A tyrosine on a strand of the teichuronic acid biosynthesis glycosyltransferase TuaG lies against the first helix of a 67-residue minibinder. All structures and outcomes here are computed predictions, untested by experiment.

Target sequence: MGPKVSIIIPFYNCAFVDQAIKSALNQTYENVEVIVVDDGSTSHTAKIESFKDKIVYIRKENGGTATAINTGLFTATGEYIAWLSSDDYFVPEKISKQLNFMKQRHIDASFTNFDYINKDNQVLIPWCCKRFSNLEEVYNAYLTYNAINGCTILIKKKIFDEIGIFSPDFRYTHDYEMWFRMLVNGYEIHYYDEALTKFRSHEKSGTSRYQNEMREEMKTIEFHYRPLLQKYISKSQSNPSQD

Starting binder sequence: GITRQEALNVAEAFLQHSGMPFVDLLKKFAEYYAEEGDRFELDDEIKERFLLTDDEYNEVQEFIERQ

Structure prediction before any mutation:
């Protein structure tokens, strides 16, 4: 017996979408719902055709990744939610291992480590996330950097009923804002020390022109949330050492 | 190993989806280059492109030299 997990794959013109879908469908954990949200793609849509009888496929007008993720979240019927970028893939044991970790610890949200891969699936850099010993280290990390890759998250869907959905106002940093929002509102996000996501890096034309916009979003988020997070950490100083 | 262009592509992606301090990512590049008998070149292009502070630049440079 196992709860249903919905894997949401936002898709926009990605040549690797078939690999993402396949990795989600081939999980060793069987109670998986795969939801592909096509954010108005004009290319590579043919790669989805062979999977259509095995997935929930939704096409919408282009609105950005946050809108695609939210559409998937509204559609999802699983008790737990994972996100998988269409250019990434999960290892076969991702859901089974991560869900087991969460259930044994009675926790509602977790993230994992990940590897960077190239276009040919070769590992470039393994274990690209800081290895955290306890929750306090995760909270402290958010005072200085973005510690959580959204494609490593597994989280109970009910949390979104309580805290809300991803904000489309943050075009590049909607996940960063969400994790901050969770932390300052007392929703713990626990690190599971496994590398379960292959995160693809490839040359992206025009990436430098987005850096200023992304950095301004991050500054806005950090200006608002870091003081709140510091207060939350200070109130939690009676926490014992988290060995 | 990792080519310079592959390292730059990872660094660009890292700005949006980081998992460690950016300085630590650059140190990982240095380690991987050294394992192959190479030296990761930290230069003004990287400093300007990724907006490294002088302290961050010097920290990575010292790490590279110790490899």
């Amino acid at each position: 017996m196992g709860p249903k997990v919905s894997i949401i794959i936002p898709f926009y013109n990605c040549a690797f979408v078939d690999q993402a879908i396949k990795s989600a469908l081939n999980q060793t954990y069987e109670n998986v719902e795969v939801i592909v949200v096509d954010d108005g793609s004009t290319s590579h849509t043919a790669k989805i055709e062979s999977f259509k009888d095995k997935i929930v496929y939704i096409r919408k007008e282009n609105g950005g990744t946050a809108t695609a993720i939210n559409t998937g979240l509204f559609t999802a019927t699983g008790e737990y939610i994972a996100w998988l970028s269409s250019d990434d893939y999960f290892v076969p044991e991702k859901i089974s291992k991560q869900l087991n970790f969460m259930k044994q610890r009675h926790i509602d949200a977790s993230f994992t480590n990940f590897d960077y891969i190239n276009k040919d699936n070769q590992v470039l850099i393994p274990w690209c996330c800081k290895r955290f010993s306890n929750l306090e280290e995760v909270y402290n990390a958010y005072l200085t950097y973005n510690a959580i890759n959204g494609c490593t998250i597994l989280i109970k869907k009910k949390i979104f009923d309580e805290i809300g959905i991803f904000s489309p106002d943050f075009r590049y940093t909607h996940d960063y804002e969400m994790w901050f929002r969770m932390l300052v509102n007392g929703y713990e996000i626990h690190y599971y020390d496994e590398a379960l996501t292959k995160f693809r890096s490839h040359e992206k034309s025009g990436t430098s022109r987005y850096q200023n916009e992304m950095r301004e979003e991050m500054k806005t988020i950090e200006f608002h949330y870091r003081p709140l997070l510091q207060k939350y950490i200070s109130k939690s100083q009676s926490n014992p050492s988290q060995d | 190993g990792i080519t310079r262009q592959e390292a730059l592509n990872v660094a660009e992606a890292f700005l949006q989806h980081s998992g460690m301090p950016f300085v630590d990512l650059l140190k990982k590049f240095a380690e991987y280059y050294a394992e192959e008998g190479d030296r990761f070149e930290l230069d003004d292009e990287i400093k300007e492109r990724f907006l490294l502070t002088d302290d961050e630049y010097n920290e990575v440079q010292e790490f590279i030299e110790r490899q």

That tyrosine is the target's Y116. Nearby, the binder's second helix covers target I125, and the loop between the two helices meets target loops around C128 and N146. Each variant carries substitutions in the binder and is compared with the parent sequence, the best design up to that point.

## Positions 16 and 28

Does Q16M/K28G make the binder–target association less stable?

Prediction: Yes, far less stable, and the parent sequence stays. Binder Q16, in helix 1, hydrogen-bonds to the backbone of target Y172 and rests against M214. Binder K28, in helix 2, lies along target I125 and bonds to the backbone of P126. Neither new residue has a side-chain donor for such bonds. The variant cannot be placed reliably on the target, and the harm cannot be assigned to either substitution alone.

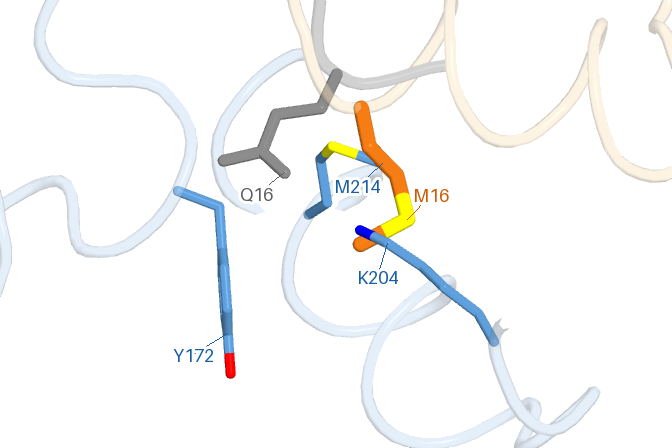
Q16M is shown with target Y172, K204 and M214, with the old side chain gray, the new one orange and target residues blue. The close-ups each come from a single predicted structure, whose polar contacts are dashed; the text goes by what most predictions agree on, which may be fewer bonds.

## Position 60

What is the effect of V60I on binding to the target?

Prediction: Unfavourable; binding suffers, so valine is kept. This helix 4 position makes no lasting contact with the target as either residue, so contacts do not explain the loss.

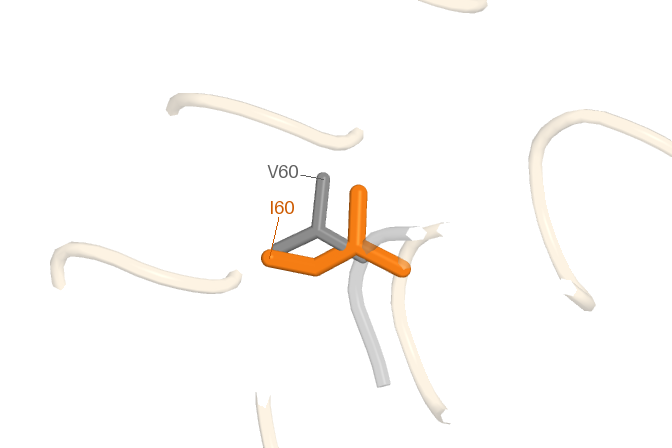
V60I is shown, with no target residue near enough to draw.

## Position 19

Is binding to the target lower or higher after G19M?

Prediction: Much lower, and glycine stays. In the loop after helix 1, binder G19 forms a main-chain hydrogen bond with the backbone of target K130. With methionine, no dependable bound arrangement emerges. Glycine fits tight spaces and allows unusual backbone angles, and the loop may need either property.

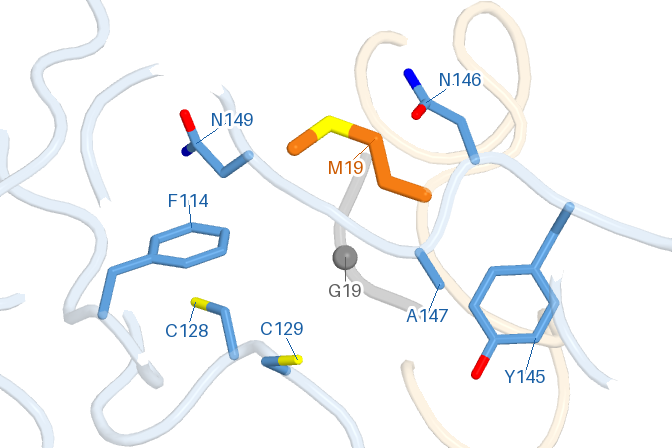
G19M is shown with target F114, C128, C129, Y145, N146, A147 and N149.

## Position 17

Does H17S destabilise the association?

Prediction: No, stability is about the same, and the parent sequence is retained. At the end of helix 1, histidine leans on target F199. Serine instead hydrogen-bonds to target N149 and, through its backbone, to Y116, while binder Q16 loses its bond to the backbone of target Y172. The gains and losses may cancel.

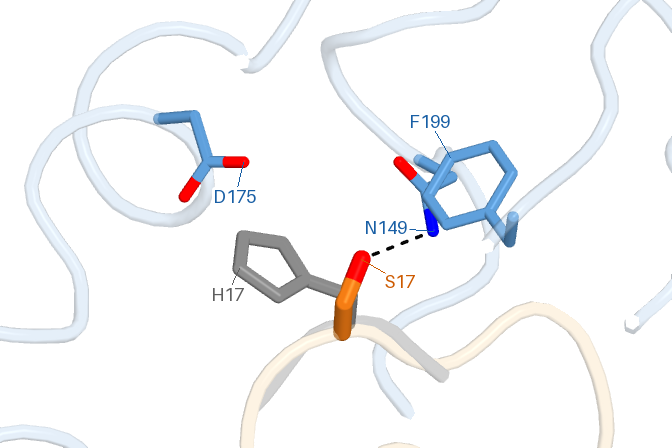
H17S is shown with target N149, D175 and F199.

## Position 49

How does R49F affect binding?

Prediction: Unfavourably; binding weakens, and arginine stays. In helix 3, binder R49 only grazes target Q211. Phenylalanine settles against Q211, and its backbone bonds to target R215. Binder F14 and S18 also gain contact with target C128 and N146, respectively. These additions do not explain the decline, though trading a charge for a possibly exposed hydrophobic ring could carry a cost.

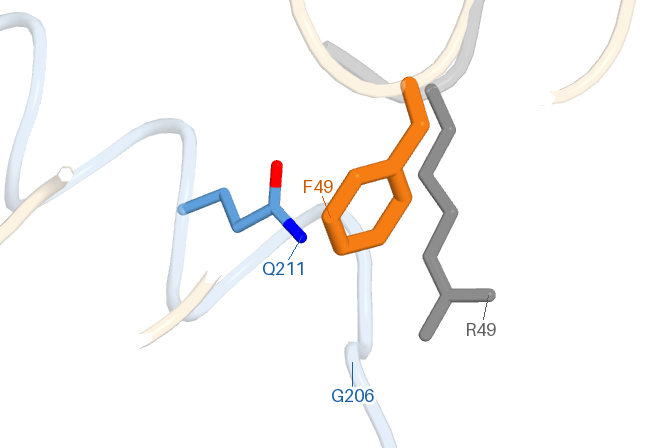
R49F is shown with target G206 and Q211.

## Position 32

Is binding lower or higher after Y32R?

Prediction: Much higher, and this variant becomes the parent sequence. The helix 2 tyrosine lies over target I125 and P126. Arginine keeps the I125 contact and adds a hydrogen bond to the backbone of target L124, while binder G19 gains a main-chain bond with target N146. A flexible chain with a positive tip probably suits this strand, which offers both hydrophobic surface and backbone oxygen.

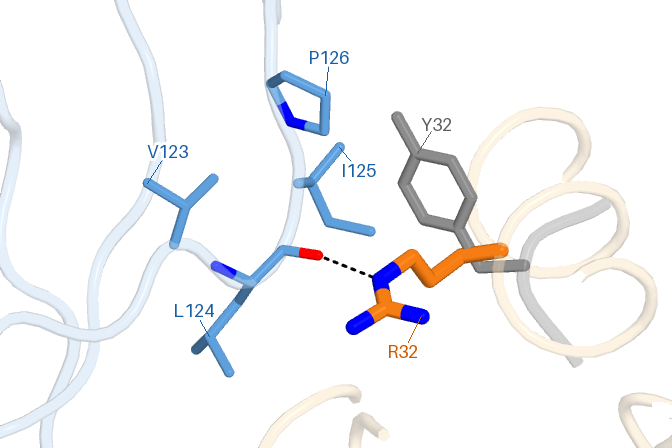
Y32R is shown with target V123, L124, I125 and P126.

## Positions 14 and 46

Does F14H/I46W make the association less stable?

Prediction: No, it becomes more stable, and both substitutions are carried forward. In helix 1, histidine preserves phenylalanine's contact with target Y116 and adds a hydrogen bond to it. Position 46, in helix 3, has no persistent target contact before or after.

Elsewhere, binder N9 reaches target S201 and binder Q16 reaches target M218. Binder S18 shifts its bond from the backbone of target N146 to the side chain, and binder H17 leaves target F199. Pairing a polar ring with tyrosine is a plausible source of the gain, but an indirect contribution from tryptophan cannot be excluded.

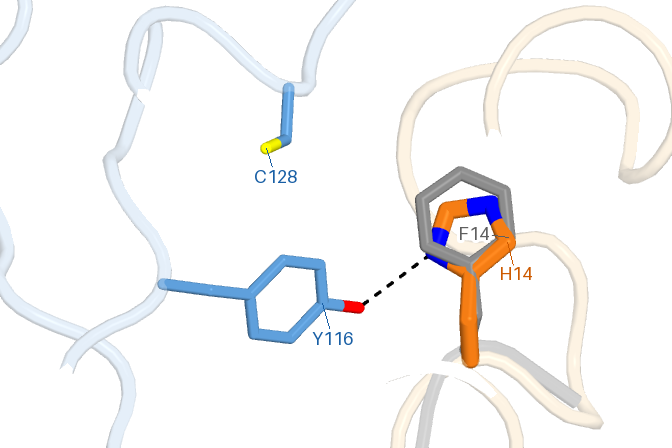
F14H is shown with target Y116 and C128.

## Position 28

What does K28R do to binding?

Prediction: The effect is neutral, and lysine stays. Either residue extends from helix 2 along target I125 and bonds to the backbones of P126 and W127, which suggests that both do the same job. Contacts around binder residues 16 to 18 rearrange without evident benefit.

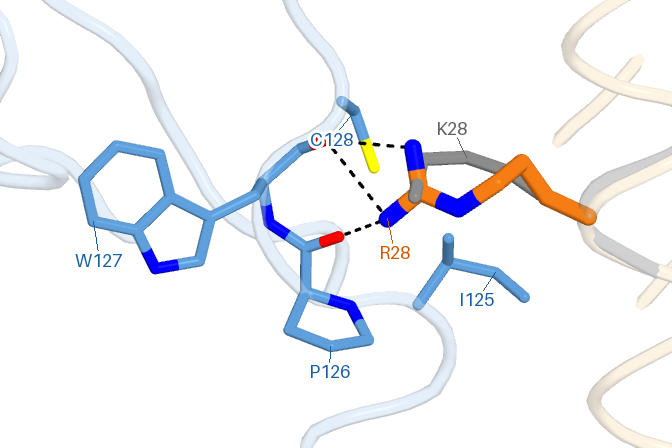
K28R is shown with target I125, P126, W127 and C128.

## Position 29

Does F29H leave binding lower or higher?

Prediction: Neither; it is essentially the same, so the parent sequence stands. Phenylalanine in helix 2 sits against target I125, which histidine only brushes. Among other shifts, binder E12 gains packing against target Q211 and binder H17 returns to target F199. The phenylalanine contact appears either modest in value or readily offset.

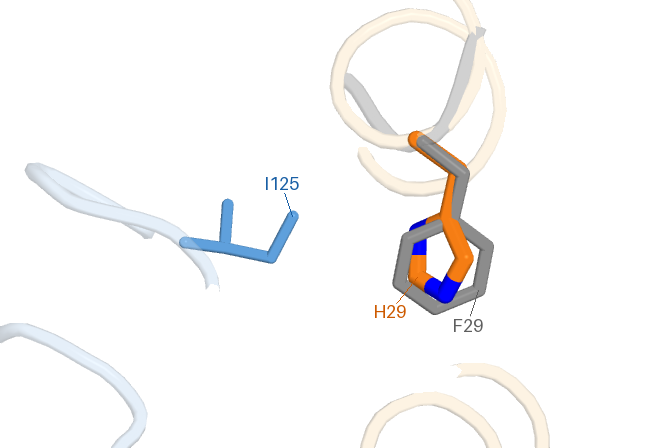
F29H is shown with target I125.

## Position 18

Is the association less stable with S18G?

Prediction: No, it is more stable, and S18G joins the parent sequence. The loop serine bonds to target N146 and touches N149, whereas glycine only skims these residues, F114 and Y116.

Binder Q16 now lies against target Y172 and hydrogen-bonds to K204 and Y210, giving up M218. Binder V10 loses contact with target L124, and binder G19 loses its bond to target K130. A smaller, more flexible residue may let the end of helix 1 seat better, so that a neighbour gains more than the serine supplies.

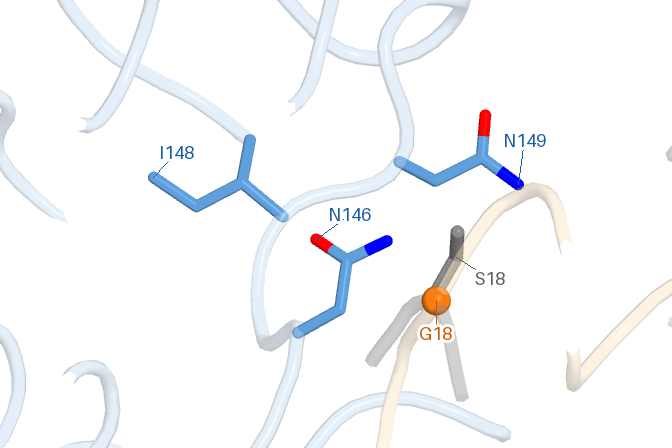
S18G is shown with target N146, I148 and N149.

## Position 32 again

What is the effect of R32K on binding?

Prediction: Neutral; binding is unaltered, and arginine is retained. Lysine keeps the helix 2 contact with target I125 but lacks the bond to the backbone of L124. That bond is therefore unlikely to be the main reason for arginine's advantage over tyrosine. Positive charge or a slender, flexible shape better accounts for all three residues.

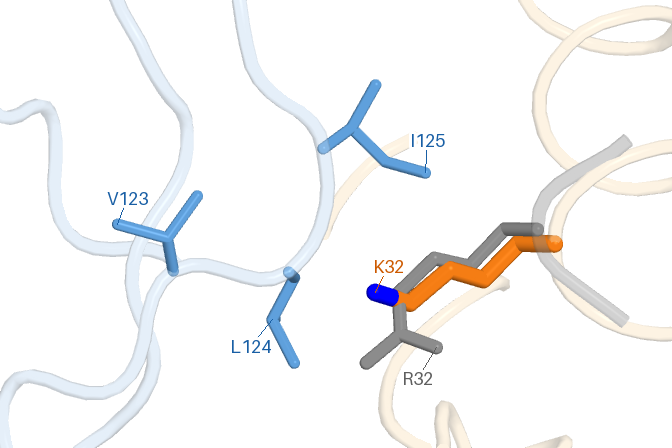
R32K is shown with target V123, L124 and I125.

## Position 51

Is binding lower or higher after L51V?

Prediction: Neither, and leucine stays. From the loop after helix 3, binder L51 rests on target R215, which the shorter valine hardly reaches. Close packing here seems to contribute little.

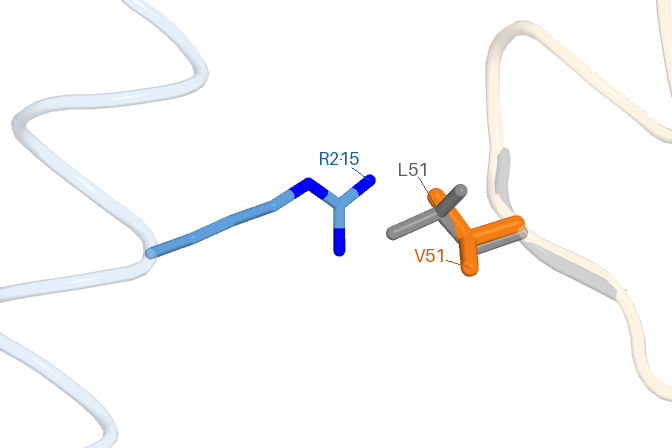
L51V is shown with target R215.

## Positions 14 and 51

Does H14M/L51W make the association less stable?

Prediction: Yes, stability falls, and neither substitution is kept. Methionine in helix 1 touches target Y116 and C128 but lacks histidine's hydrogen bond to Y116. Tryptophan, like the loop leucine, lies against target R215.

Binder A13 and L15 gain contacts, but binder E6 loses its bond to target N118, and binder N9 parts from target S201 and H202. Weaker polar anchoring of helix 1 may be responsible, although the effects of the two substitutions cannot be separated.

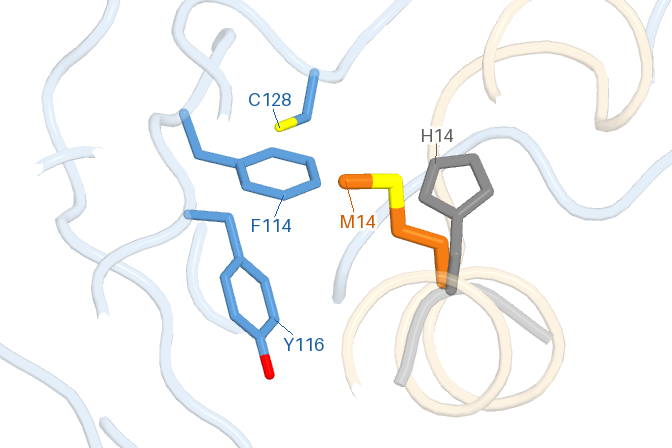
H14M is shown with target F114, Y116 and C128.

## Position 19 again

How does G19I affect binding?

Prediction: Very unfavourably; binding suffers greatly, and glycine remains. Isoleucine keeps the loop's main-chain bond with target N146 and adds contact with F114 and N149, while the backbone of binder H17 also bonds to target N146. However, binder H14 loses its packing against target Y116, and binder Q16 loses its packing against target Y172 and its bond to Y210. Together with G19M, this suggests that a bulky side chain here disturbs the seating of the loop and helix 1.

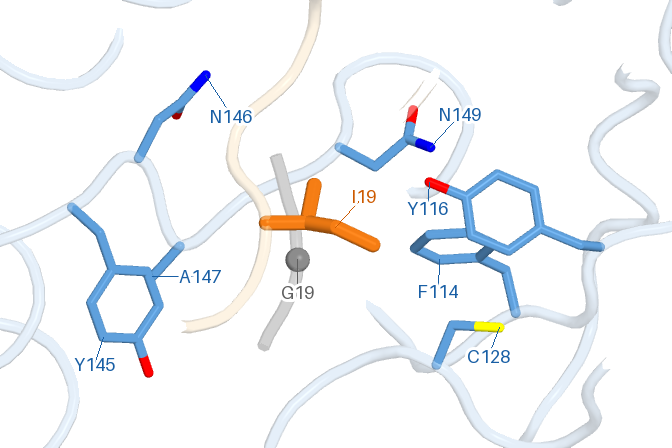
G19I is shown with target F114, Y116, C128, Y145, N146, A147 and N149.

## Position 5

Is binding lower or higher with Q5K?

Prediction: Neither; it is about the same, and glutamine stays. Early in helix 1, both residues make only glancing contact with target E203. Lysine could in principle pair with that glutamate, but no steady salt bridge appears.

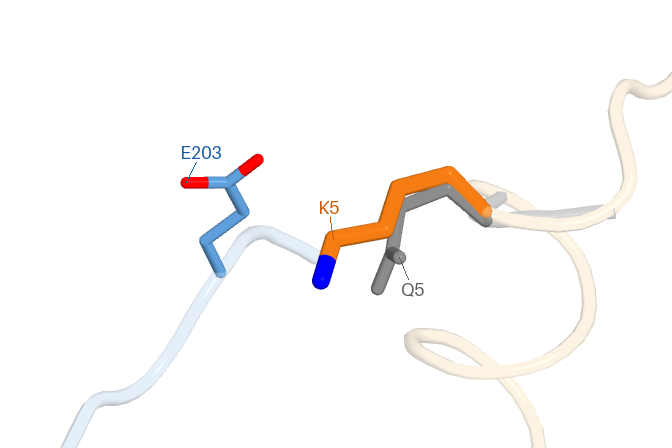
Q5K is shown with target E203.

## Position 9

Does N9D destabilise the association?

Prediction: No, stability is much the same, and asparagine is kept. In helix 1, binder N9 lies against target S201, H202 and E203. The similarly sized aspartate gives up S201 and gains a hydrogen bond to the backbone of E203, apparently an even exchange.

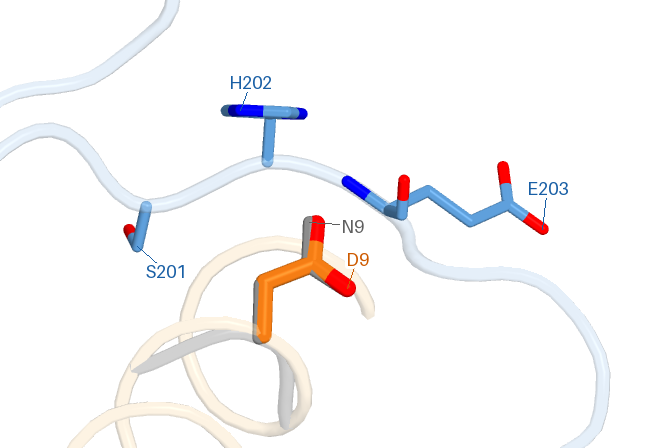
N9D is shown with target S201, H202 and E203.

## Position 2

What effect does I2L have on binding?

Prediction: Neutral; binding is essentially unchanged, and isoleucine stays. In the binder's opening loop, I2 touches target L124 and I125, while leucine touches only L124. Either hydrophobic shape seems adequate here.

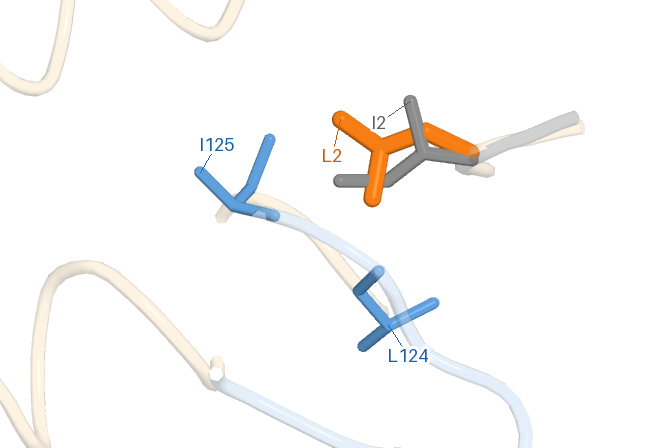
I2L is shown with target L124 and I125.

## The resulting design

The best design overall carries F14H/S18G/Y32R/I46W and is predicted to bind far better than the starting binder, with a confidently modelled interface.

Final binder sequence: GITRQEALNVAEAHLQHGGMPFVDLLKKFAERYAEEGDRFELDDEWKERFLLTDDEYNEVQEFIERQ

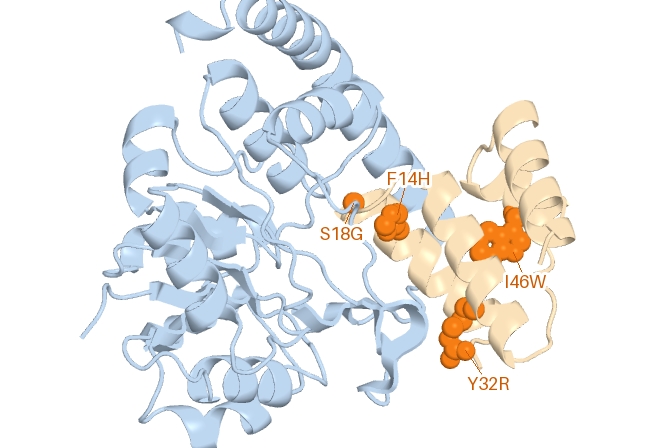
The whole final complex is shown with the target pale blue, the binder pale orange and side chains that differ from the start as orange spheres.

## What does this target want from a binder?

Along helix 1, the predictions favour side chains that combine packing with hydrogen bonding: binder H14 against target Y116, and binder Q16 among target Y172, K204, Y210 and M214. The evidence for both comes partly from paired substitutions, and the share of binder W46 in the gain is unresolved. In the following loop, they favour glycine at binder positions 18 and 19, with the backbone of G19 bonding to target N146.

On helix 2, they favour lysine or arginine at binder positions 28 and 32, lying across target I125 near its neighbours' backbone oxygens. Binder positions 2, 5, 9, 17, 29 and 51 tolerate the single substitutions tried.

The predictions weigh most heavily against bulk at binder position 19, tyrosine at 32 and the Q16M/K28G pair, and also against R49F, V60I and H14M/L51W. They favour a well-seated first helix and loop over hydrophobic contacts added at their expense.